The surface this antibody Fv covers is a patch of short strands and neighbouring loops on a bacterial cupin type-2 domain-containing protein. It mixes nonpolar side chains with several lysines and a few acidic residues.

Target sequence: MKKYLTAIAFASTLSSFYSVAQQGNVSVNTLVKTTNSWDGSSLPAYPSGTPEITILDINIPAGTTLPLHIHPVINAGVVIKGQLKVTKPSGEVLMLNAGDPIVELVNQVHTGKALGEEDVRIIVFYAGEKGKAITVKKQ

Starting antibody: VH: QITLKESGPTLVKPTQTLTLTCTFSGFSLSDDDGVDSWIRQPPGKALEWLASIFPEDPKLYNPSLKSRLTVTKDTSKNQVVLTMTNMDPVDTATYYCARNDEDRKNYWGQGTLVTVSS VL: DIQMTQSPSSLSTSVGDRVTITCRASQDINNNLAWYQQKPGKAPKLLIYDATKLKSGVASRFSGSGSGTDFTFTISSLQPEDVATYFCQQSAGFVSTFGQGTKLEIK

In silico complex, binder last:
């Protein structure tokens, strides 16, 4: 049962159609612009320490359920392939298809599952701080 | 109408293992779209979270009790089961099961009082 | 563990009064806070989730505010049926914890 990728998609559609690139053929499509994670929670401030950017290209085999985990830093991504379901403790879910962006939960436990018969590929950007983990997994 | 009902022994002796069953009615757990939890409340005291089981089987346990707790889901019986080993009189409490579904609806069973005494 | 400090532990006030109950988390839990009402002999009832969101079917006199570490639950105009114990719960980390509760009574 699809539960939602609803709130994020509505915010960007009109600006995408009317964004005219300064260089003629360049086009810009805003996938997401927000101060909140996908569940409506506010993002924390950017770190004040030494910045450390991480970009991961993650492949999740079809049918895999990820371990429960927490990201202590701001992170956002785009699904390249497959369908991903993210679940948080309140029961709320986010459904993502290829091309969909996510502004992920920060400091909140969650899990994800690659649905259907395809592997999920997702590119995730982490706005971190040197010496600080980007993912904490449950052992 | 969705309901949850806790069942199991109401009197347990120290050192015994407690097994509690949460039976769901009004939907099928084979849909597996909710987060199910066990919570207890000693008489006159605060609620204490024990364990949660997420869709597709990831689990979290209260670390102060982790070695004593096991939560499982049996979709064929429409049940979530809690096992707690080495019971002690301080474990006397009302035990609840609860569910958060994907529409953020929250359901609780009526609770079952478990008394641990010799 | 993330500890929840709830205050006051009890409160006695009059019908129609504004009621304010607070929870403080020992570390940043973002919006991962729920508020419950529990009447004697009954299971808790969820009122507020994600710190500020009113659950469907819950009276509009109930509200929640805050994020991070400091959270407030408000009853804008106390009604007789609101006599209960109120609890906060956080579910941010791998461990969920409840506040100690606030027993609300009418003078």
């Amino acid at each position: 049962m699809k539960k939602y990728l609803t709130a994020i998609a509505f915010a960007s559609t009109l600006s995408s159609f009317y964004s005219v690139a300064q260089q003629g053929n360049v086009s810009v499509n805003t996938l997401v612009k927000t101060t909140n994670s996908w569940d409506g929670s506010s993002l924390p401030a950017y770190p004040s320490g030494t910045p450390e950017i991480t970009i991961l290209d993650i492949n999740i085999p079809a049918g895999t359920t990820l371990p429960l985990h927490i990201h202590p830093v701001i992170n956002a991504g785009v699904v390249i392939k497959g369908q991903l379901k993210v679940t948080k403790p309140s029961g709320e879910v986010l459904m993502l298809n290829a091309g969909d962006p996510i502004v992920e939960l920060v400091n909140q436990v969650h899990t994800g599952k690659a649905l259907g018969e395809e592997d999920v590929r997702i590119i995730v950007f982490y706005a971190g701080e040197k010496g600080k983990a980007i993912t904490v997994k449950k052992q | 109408q969705i309901t949850l009902k806790e069942s199991g022994p109401t009197l347990v002796k120290p050192t015994q293992t407690l097994t509690l069953t949460c039976t769901f009615s009004g939907f099928s757990l084979s849909d597996d779209d909710g987060v199910d939890s066990w919570i207890r409340q000693p008489p006159g005291k605060a609620l204490e979270w024990l364990a949660s089981i997420f869709p597709e089987d990831p689990k979290l346990y209260n670390p102060s009790l982790k070695s004593r707790l096991t939560v499982t889901k049996d979709t064929s019986k429409n049940q979530v089961v809690l096992t707690m080993t080495n019971m002690d009189p301080v474990d006397t409490a009302t035990y609840y099961c609860a569910r958060n579904d994907e529409d953020r609806k929250n359901y609780w069973g009526q609770g079952t009082l478990v008394t641990v005494s010799s | 563990d993330i500890q929840m400090t709830q205050s006051p532990s009890s409160l006695s006030t009059s019908v129609g009064d504004r009621v304010t109950i607070t929870c403080r988390a020992s570390q940043d839990i973002n919006n991962n806070l729920a508020w419950y009402q529990q009447k004697p002999g009954k299971a808790p009832k969820l009122l507020i989730y994600d710190a500020t969101k009113l659950k469907s079917g819950v009276a509009s006199r109930f509200s929640g505010s805050g994020s991070g570490t400091d959270f407030t639950f408000t009853i804008s105009s106390l009604q007789p049926e609101d006599v209960a114990t109120y609890f906060c719960q956080q579910s941010a980390g791998f461990v969920s914890t409840f506040g100690q509760g606030t027993k609300l009574e009418i003078k």

Every structure and binding effect here is predicted by computation, and none was measured. Heavy- and light-chain residues carry the prefixes H: and L:, target residues carry none, and numbering runs sequentially along each chain. Each step mutates the baseline, meaning the best design so far, and is compared with it.

Grafting L:Asn31→His onto the starting antibody improves its predicted grip on the target. In CDR-L1, the asparagine rests against Ser41 alone, whereas histidine also reaches Asp39 and Gly40. The broader ring probably covers this loop well enough to outweigh a lost salt bridge between L:Asp50 and Lys88. The histidine joins the baseline.

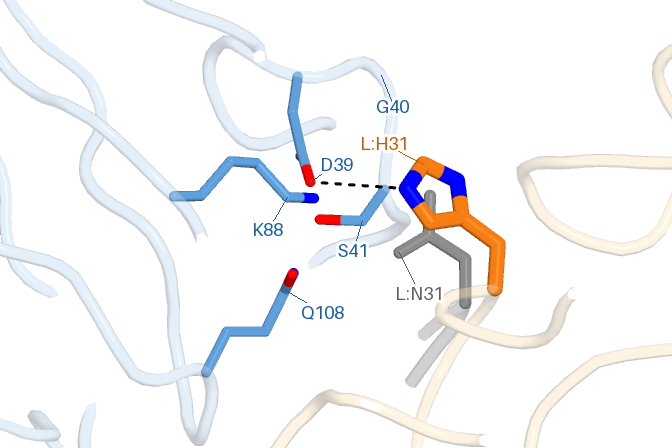
L:Asn31→His near Asp39, Gly40 and Ser41, with the old side chain gray, the new one orange and target residues blue. Here and below, any dashes link polar atoms that lie close in one sampled model; some don't hold up in repeat predictions, and the text doesn't count them.

In silico, H:Pro58→Asp should lower affinity sharply. This CDR-H2 proline lies against Thr65, Leu68 and Thr111. Aspartate hydrogen-bonds to the Leu68 backbone and pairs with Lys138, but leaves the threonines, while H:Phe54 loses Lys88 and Thr111. New polar bonds apparently cannot repay the loss of a snug fit, so proline stays.

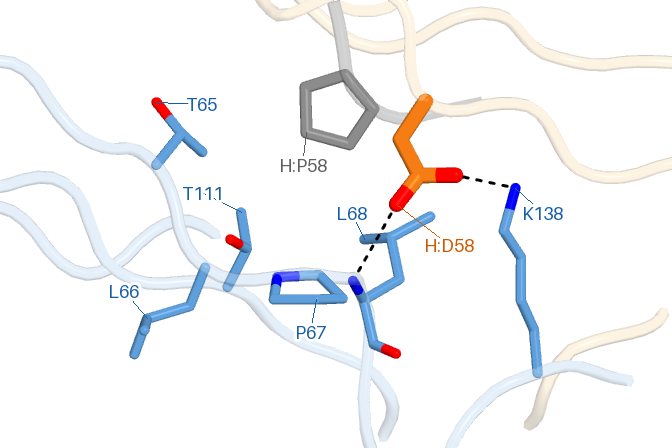
H:Pro58→Asp with Thr65, Leu68, Thr111 and Lys138.

With H:Glu56→Val, H:Leu60→Val, H:Asn100→Ser and L:Phe94→Leu in place, predicted binding falls steeply. In the baseline, H:Glu56 pairs with Lys113, H:Leu60 touches Leu68 and Lys138, H:Asn100 bonds to the Pro89 backbone, and L:Phe94 nestles among His69, Ile70, Val109 and Val136 through Lys138. The mutant cannot be placed reliably on the target, so its contacts are unknown and no single mutation can be blamed.

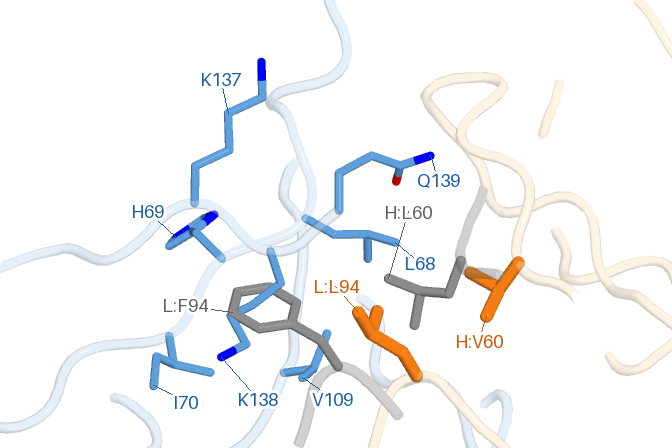
L:Phe94→Leu and H:Leu60→Val with Leu68, Ile70, Val109 and Lys138.

What happens to modelled binding with H:Asp33→Ile, L:Asn32→His, L:Ser91→Arg and L:Phe94→Tyr is that it drops a long way. The original residues supply a salt bridge to Lys85, hydrogen bonds to Lys88 and Gln108, contact with Pro89 and the aromatic fit beside Ile70, respectively. Again no trustworthy complex emerges to show what replaces them, and the set is discarded.

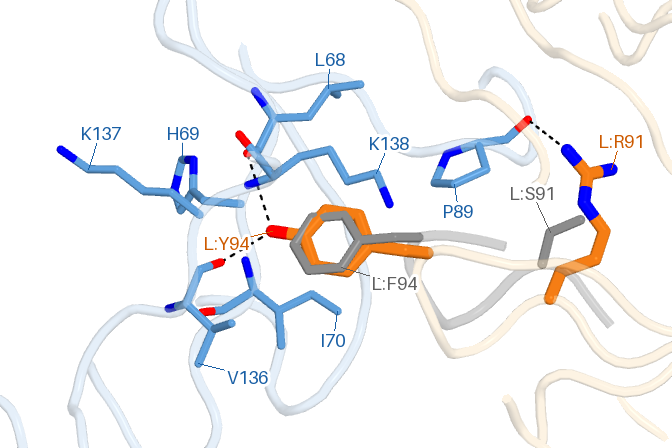
L:Phe94→Tyr and L:Ser91→Arg with His69, Ile70, Pro89 and Lys138.

Adding H:Glu102→Pro, L:His31→Asn, L:Ser91→Asp and L:Ala92→Gly to the baseline loosens its computed grip. The proline preserves contact with Val93 and the glycine keeps a backbone hydrogen bond to Val109, but the aspartate draws away from Pro89 and L:Phe94 loses Lys137. Returning to asparagine gives up Asp39 and Gly40, which the first step suggests is part of the cost.

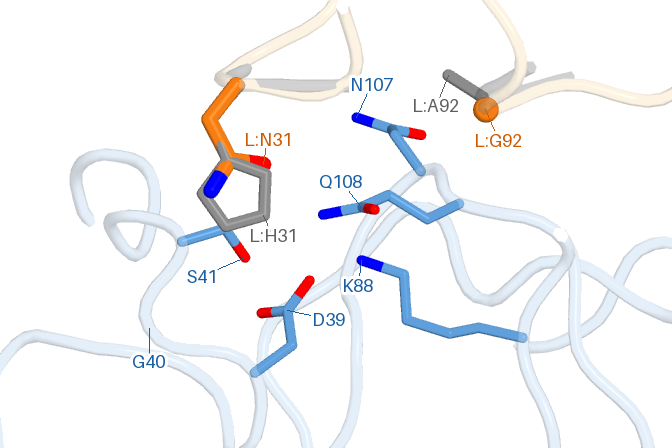
L:His31→Asn and L:Ala92→Gly with Asp39, Gly40, Ser41 and Gln108.

By calculation, L:Asn32→Thr should lower affinity. This CDR-L1 asparagine hydrogen-bonds to Lys88 and Gln108, while threonine merely leans on Gln108. L:Asp50 regains its salt bridge to Lys88, yet that does not compensate. The amide's reach and bonding geometry seem to matter, and it is retained.

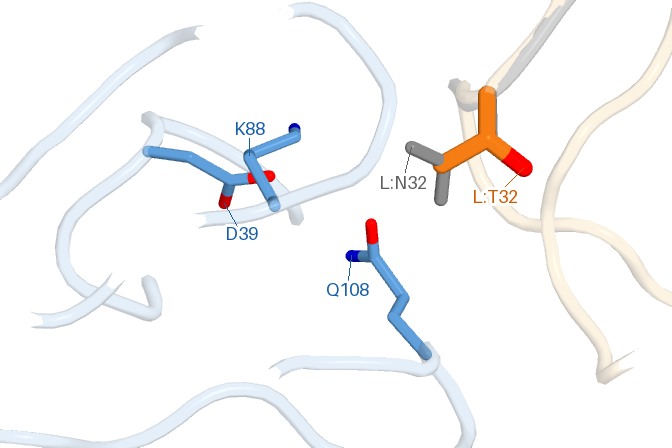
L:Asn32→Thr with Asp39, Lys88 and Gln108.

With H:Glu56→Asp in place, predicted binding rises. Either acid at this CDR-H2 position touches Thr65 and forms a salt bridge with Lys113; the only new contact is H:Asp33 settling against Lys85. The contacts therefore explain little, although a shorter side chain may sacrifice less freedom on binding. The aspartate is carried forward.

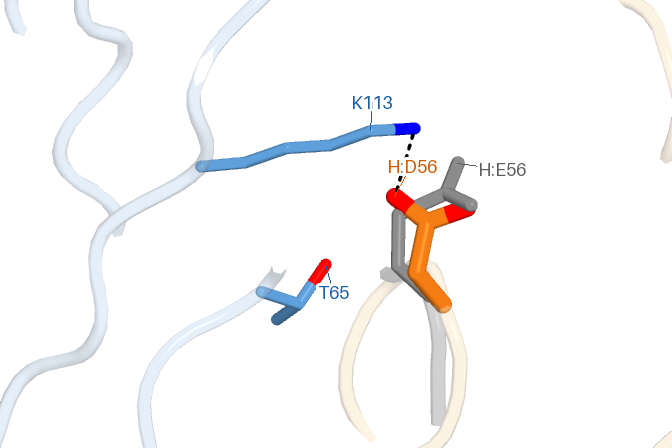
H:Glu56→Asp beside Thr65 and Lys113.

Under H:Phe54→Val, H:Asp101→Glu, L:Asn30→Gln and L:Asn32→Tyr, computed binding goes down markedly. Valine keeps the phenylalanine's contacts with Leu68 and Thr87 but misses Lys88, Pro89 and Thr111. Glutamine loses the bond to the Ser42 backbone, tyrosine loses those to Lys88 and Gln108, and H:101 remains peripheral. Lost nonpolar coverage and lost hydrogen bonds plausibly both contribute, and the baseline stands.

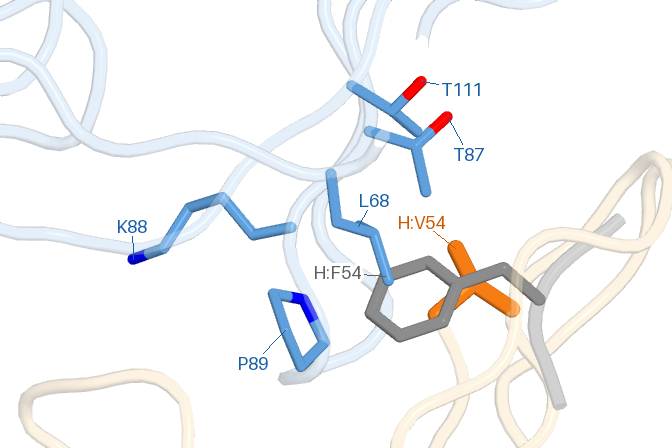
H:Phe54→Val with Leu68, Thr87, Lys88, Pro89 and Thr111.

Grafting H:Pro55→His, H:Asp101→Thr, H:Glu102→Pro and L:Gly93→Thr onto the baseline tightens its predicted grip. L:Thr93 rests on Ile70, which glycine only grazed, while H:55 and H:101 stay at the margins. H:Pro102 keeps Val93 but surrenders the glutamate's salt bridge to Lys85, which now pairs with H:Asp56. H:Pro58 gains Thr111 and L:Phe94 gains Leu68, though H:Asn100 loses its bond to Pro89. The credit cannot be divided, and all four mutations are kept.

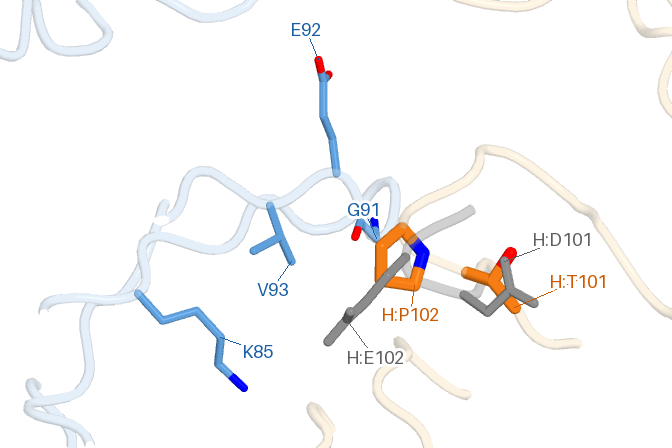
H:Glu102→Pro and H:Asp101→Thr with Lys85, Gly91, Glu92 and Val93.

In silico, H:Asp33→Pro should reduce affinity greatly. The CDR-H1 aspartate forms a salt bridge with Lys85, whereas proline makes no lasting contact. Light-chain hydrogen bonds to Asp39, Gln108 and Val109 also vanish, suggesting that the missing charge or a stiffened loop disturbs how the whole antibody sits.

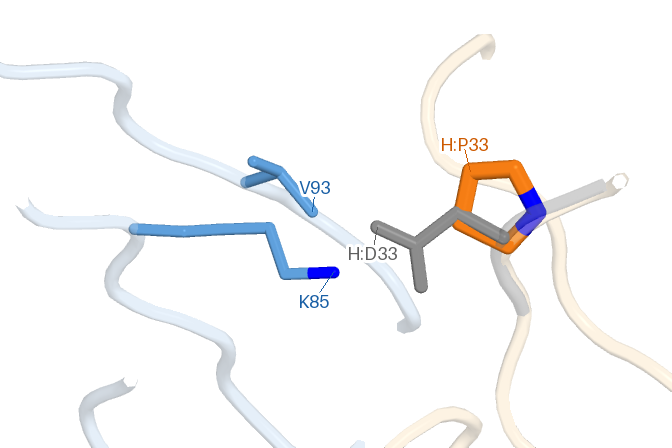
H:Asp33→Pro with Lys85 and Val93.

With L:Ser91→Tyr in place, expected binding stays roughly level. The CDR-L3 serine only skims Pro89 and Val109. Tyrosine reaches Ser90, but H:Asn100 loses that same residue, and CDR-L1 loses hydrogen bonds to Asp39 and Ser42. Gain and loss seem to cancel, so serine remains.

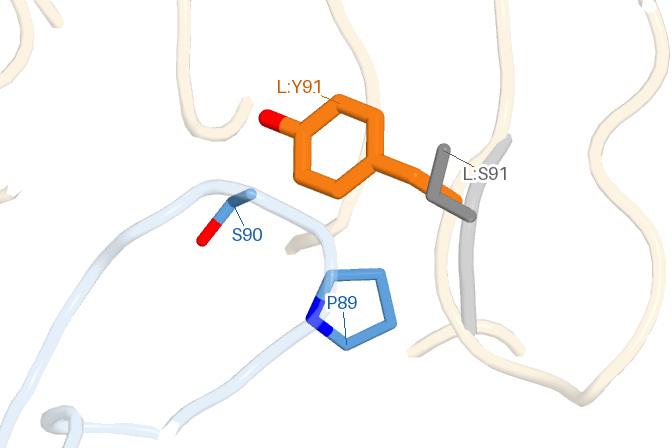
L:Ser91→Tyr with Pro89 and Ser90.

What happens to predicted binding with L:Lys55→Gln is that it essentially stays put. Neither side chain at this CDR-L2 position engages the target persistently, which probably explains why removing the charge matters so little. The baseline keeps lysine.

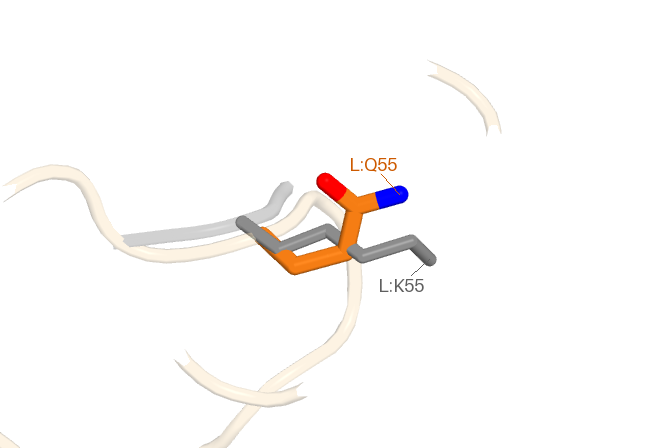
L:Lys55→Gln, with no target residue near enough to draw.

Introducing L:Ser96→Leu leaves the baseline's modelled grip about unchanged. Serine, in CDR-L3, has no stable partner on the target, and leucine just brushes Pro89, while H:Asn100 slips off Ser90 and L:Thr93 off Ile70. The added bulk appears to buy nothing and is not adopted.

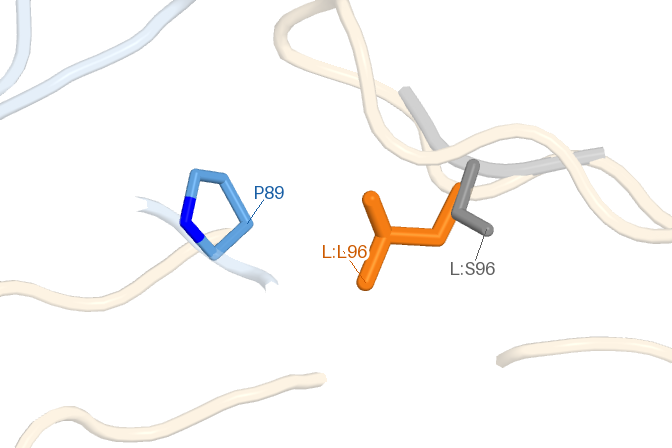
L:Ser96→Leu with Pro89.

Computationally, H:Arg104→Leu should lower affinity. The CDR-H3 arginine forms a salt bridge with Glu92. Leucine still touches that glutamate but cannot answer its charge, and L:Thr93 loses Ile70. Contact alone seems a poor substitute for an ion pair here, so arginine stays.

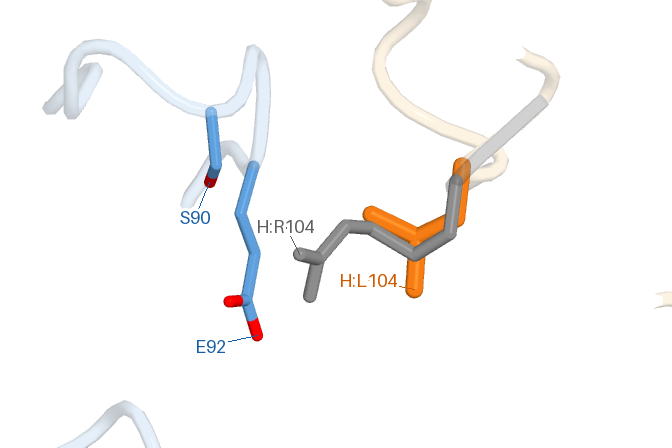
H:Arg104→Leu with Ser90 and Glu92.

With H:Phe54→Ile, H:Asp56→Thr, L:Thr93→Asn and L:Phe94→Leu in place, predicted binding falls heavily. Isoleucine misses Leu68 and Lys88, threonine forfeits the salt bridges to Lys85 and Lys113, and asparagine leaves Ile70. Of the broad surface under L:Phe94, leucine holds only Val109 and Lys138. Shrinking the aromatics and removing the acid could each hurt, but this step cannot separate them.

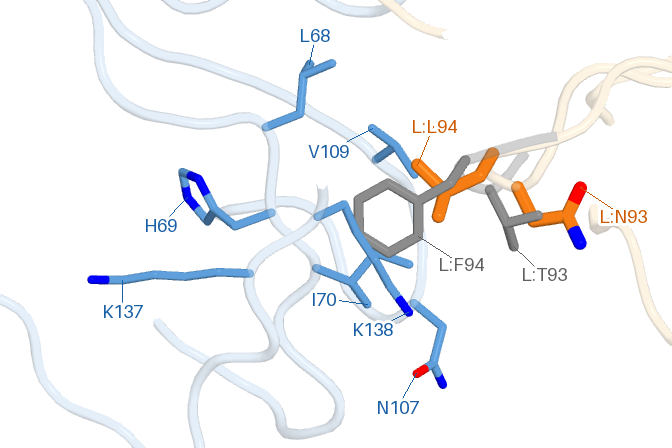
L:Phe94→Leu and L:Thr93→Asn with His69, Ile70, Val109 and Lys138.

When H:Asp56→Glu, H:Thr101→Asp, L:His31→Asn and L:Thr93→Gly restore their starting residues, computed binding goes far down. Glutamate pairs with Lys85 but no longer with Lys113, asparagine loses Gly40 and the histidine's hydrogen bond to Asp39, and glycine scarcely meets Ile70. H:101 stays marginal. The result agrees with the earlier single mutations at H:56 and L:31, without isolating the other two positions.

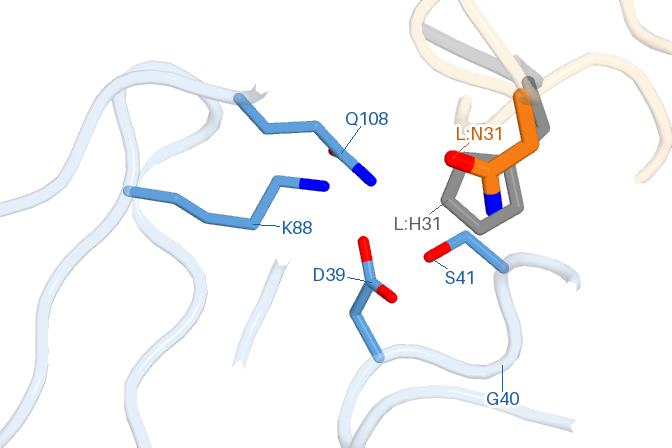
L:His31→Asn with Asp39, Gly40 and Ser41.

The best design overall carries H:Pro55→His, H:Glu56→Asp, H:Asp101→Thr, H:Glu102→Pro, L:Asn31→His and L:Gly93→Thr. It is predicted to bind far better than the starting antibody, with a confidently modelled interface.

Final antibody: VH: QITLKESGPTLVKPTQTLTLTCTFSGFSLSDDDGVDSWIRQPPGKALEWLASIFHDDPKLYNPSLKSRLTVTKDTSKNQVVLTMTNMDPVDTATYYCARNTPDRKNYWGQGTLVTVSS VL: DIQMTQSPSSLSTSVGDRVTITCRASQDINHNLAWYQQKPGKAPKLLIYDATKLKSGVASRFSGSGSGTDFTFTISSLQPEDVATYFCQQSATFVSTFGQGTKLEIK

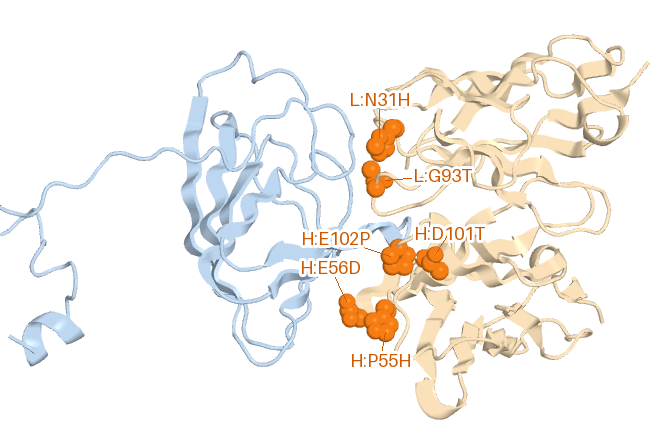
The final complex, with the target pale blue, the antibody pale orange and side chains that differ from the start as orange spheres.

For this target, the predictions favor broad nonpolar contacts flanked by matched charges. They favor phenylalanine at H:54, over Leu68, Pro89 and Thr111, and at L:94, beside Ile70 and Val109, although neither ring was replaced alone. Proline suits H:58. Aspartates at H:33 and H:56 meet the Lys85 and Lys113 patch, and arginine at H:104 meets Glu92. In CDR-L1, histidine at L:31 covers the Asp39 loop and asparagine at L:32 bonds to Lys88 and Gln108. Threonine at L:93 and proline at H:102 have support only as part of a group.

The predictions disfavor stripping the charges from H:33 or H:104, exchanging the fit of H:Pro58 for an acid, removing the L:32 amide and, less certainly, shrinking the aromatics. Extra bulk at L:91 or L:96, or a neutral residue at L:55, offers no expected gain.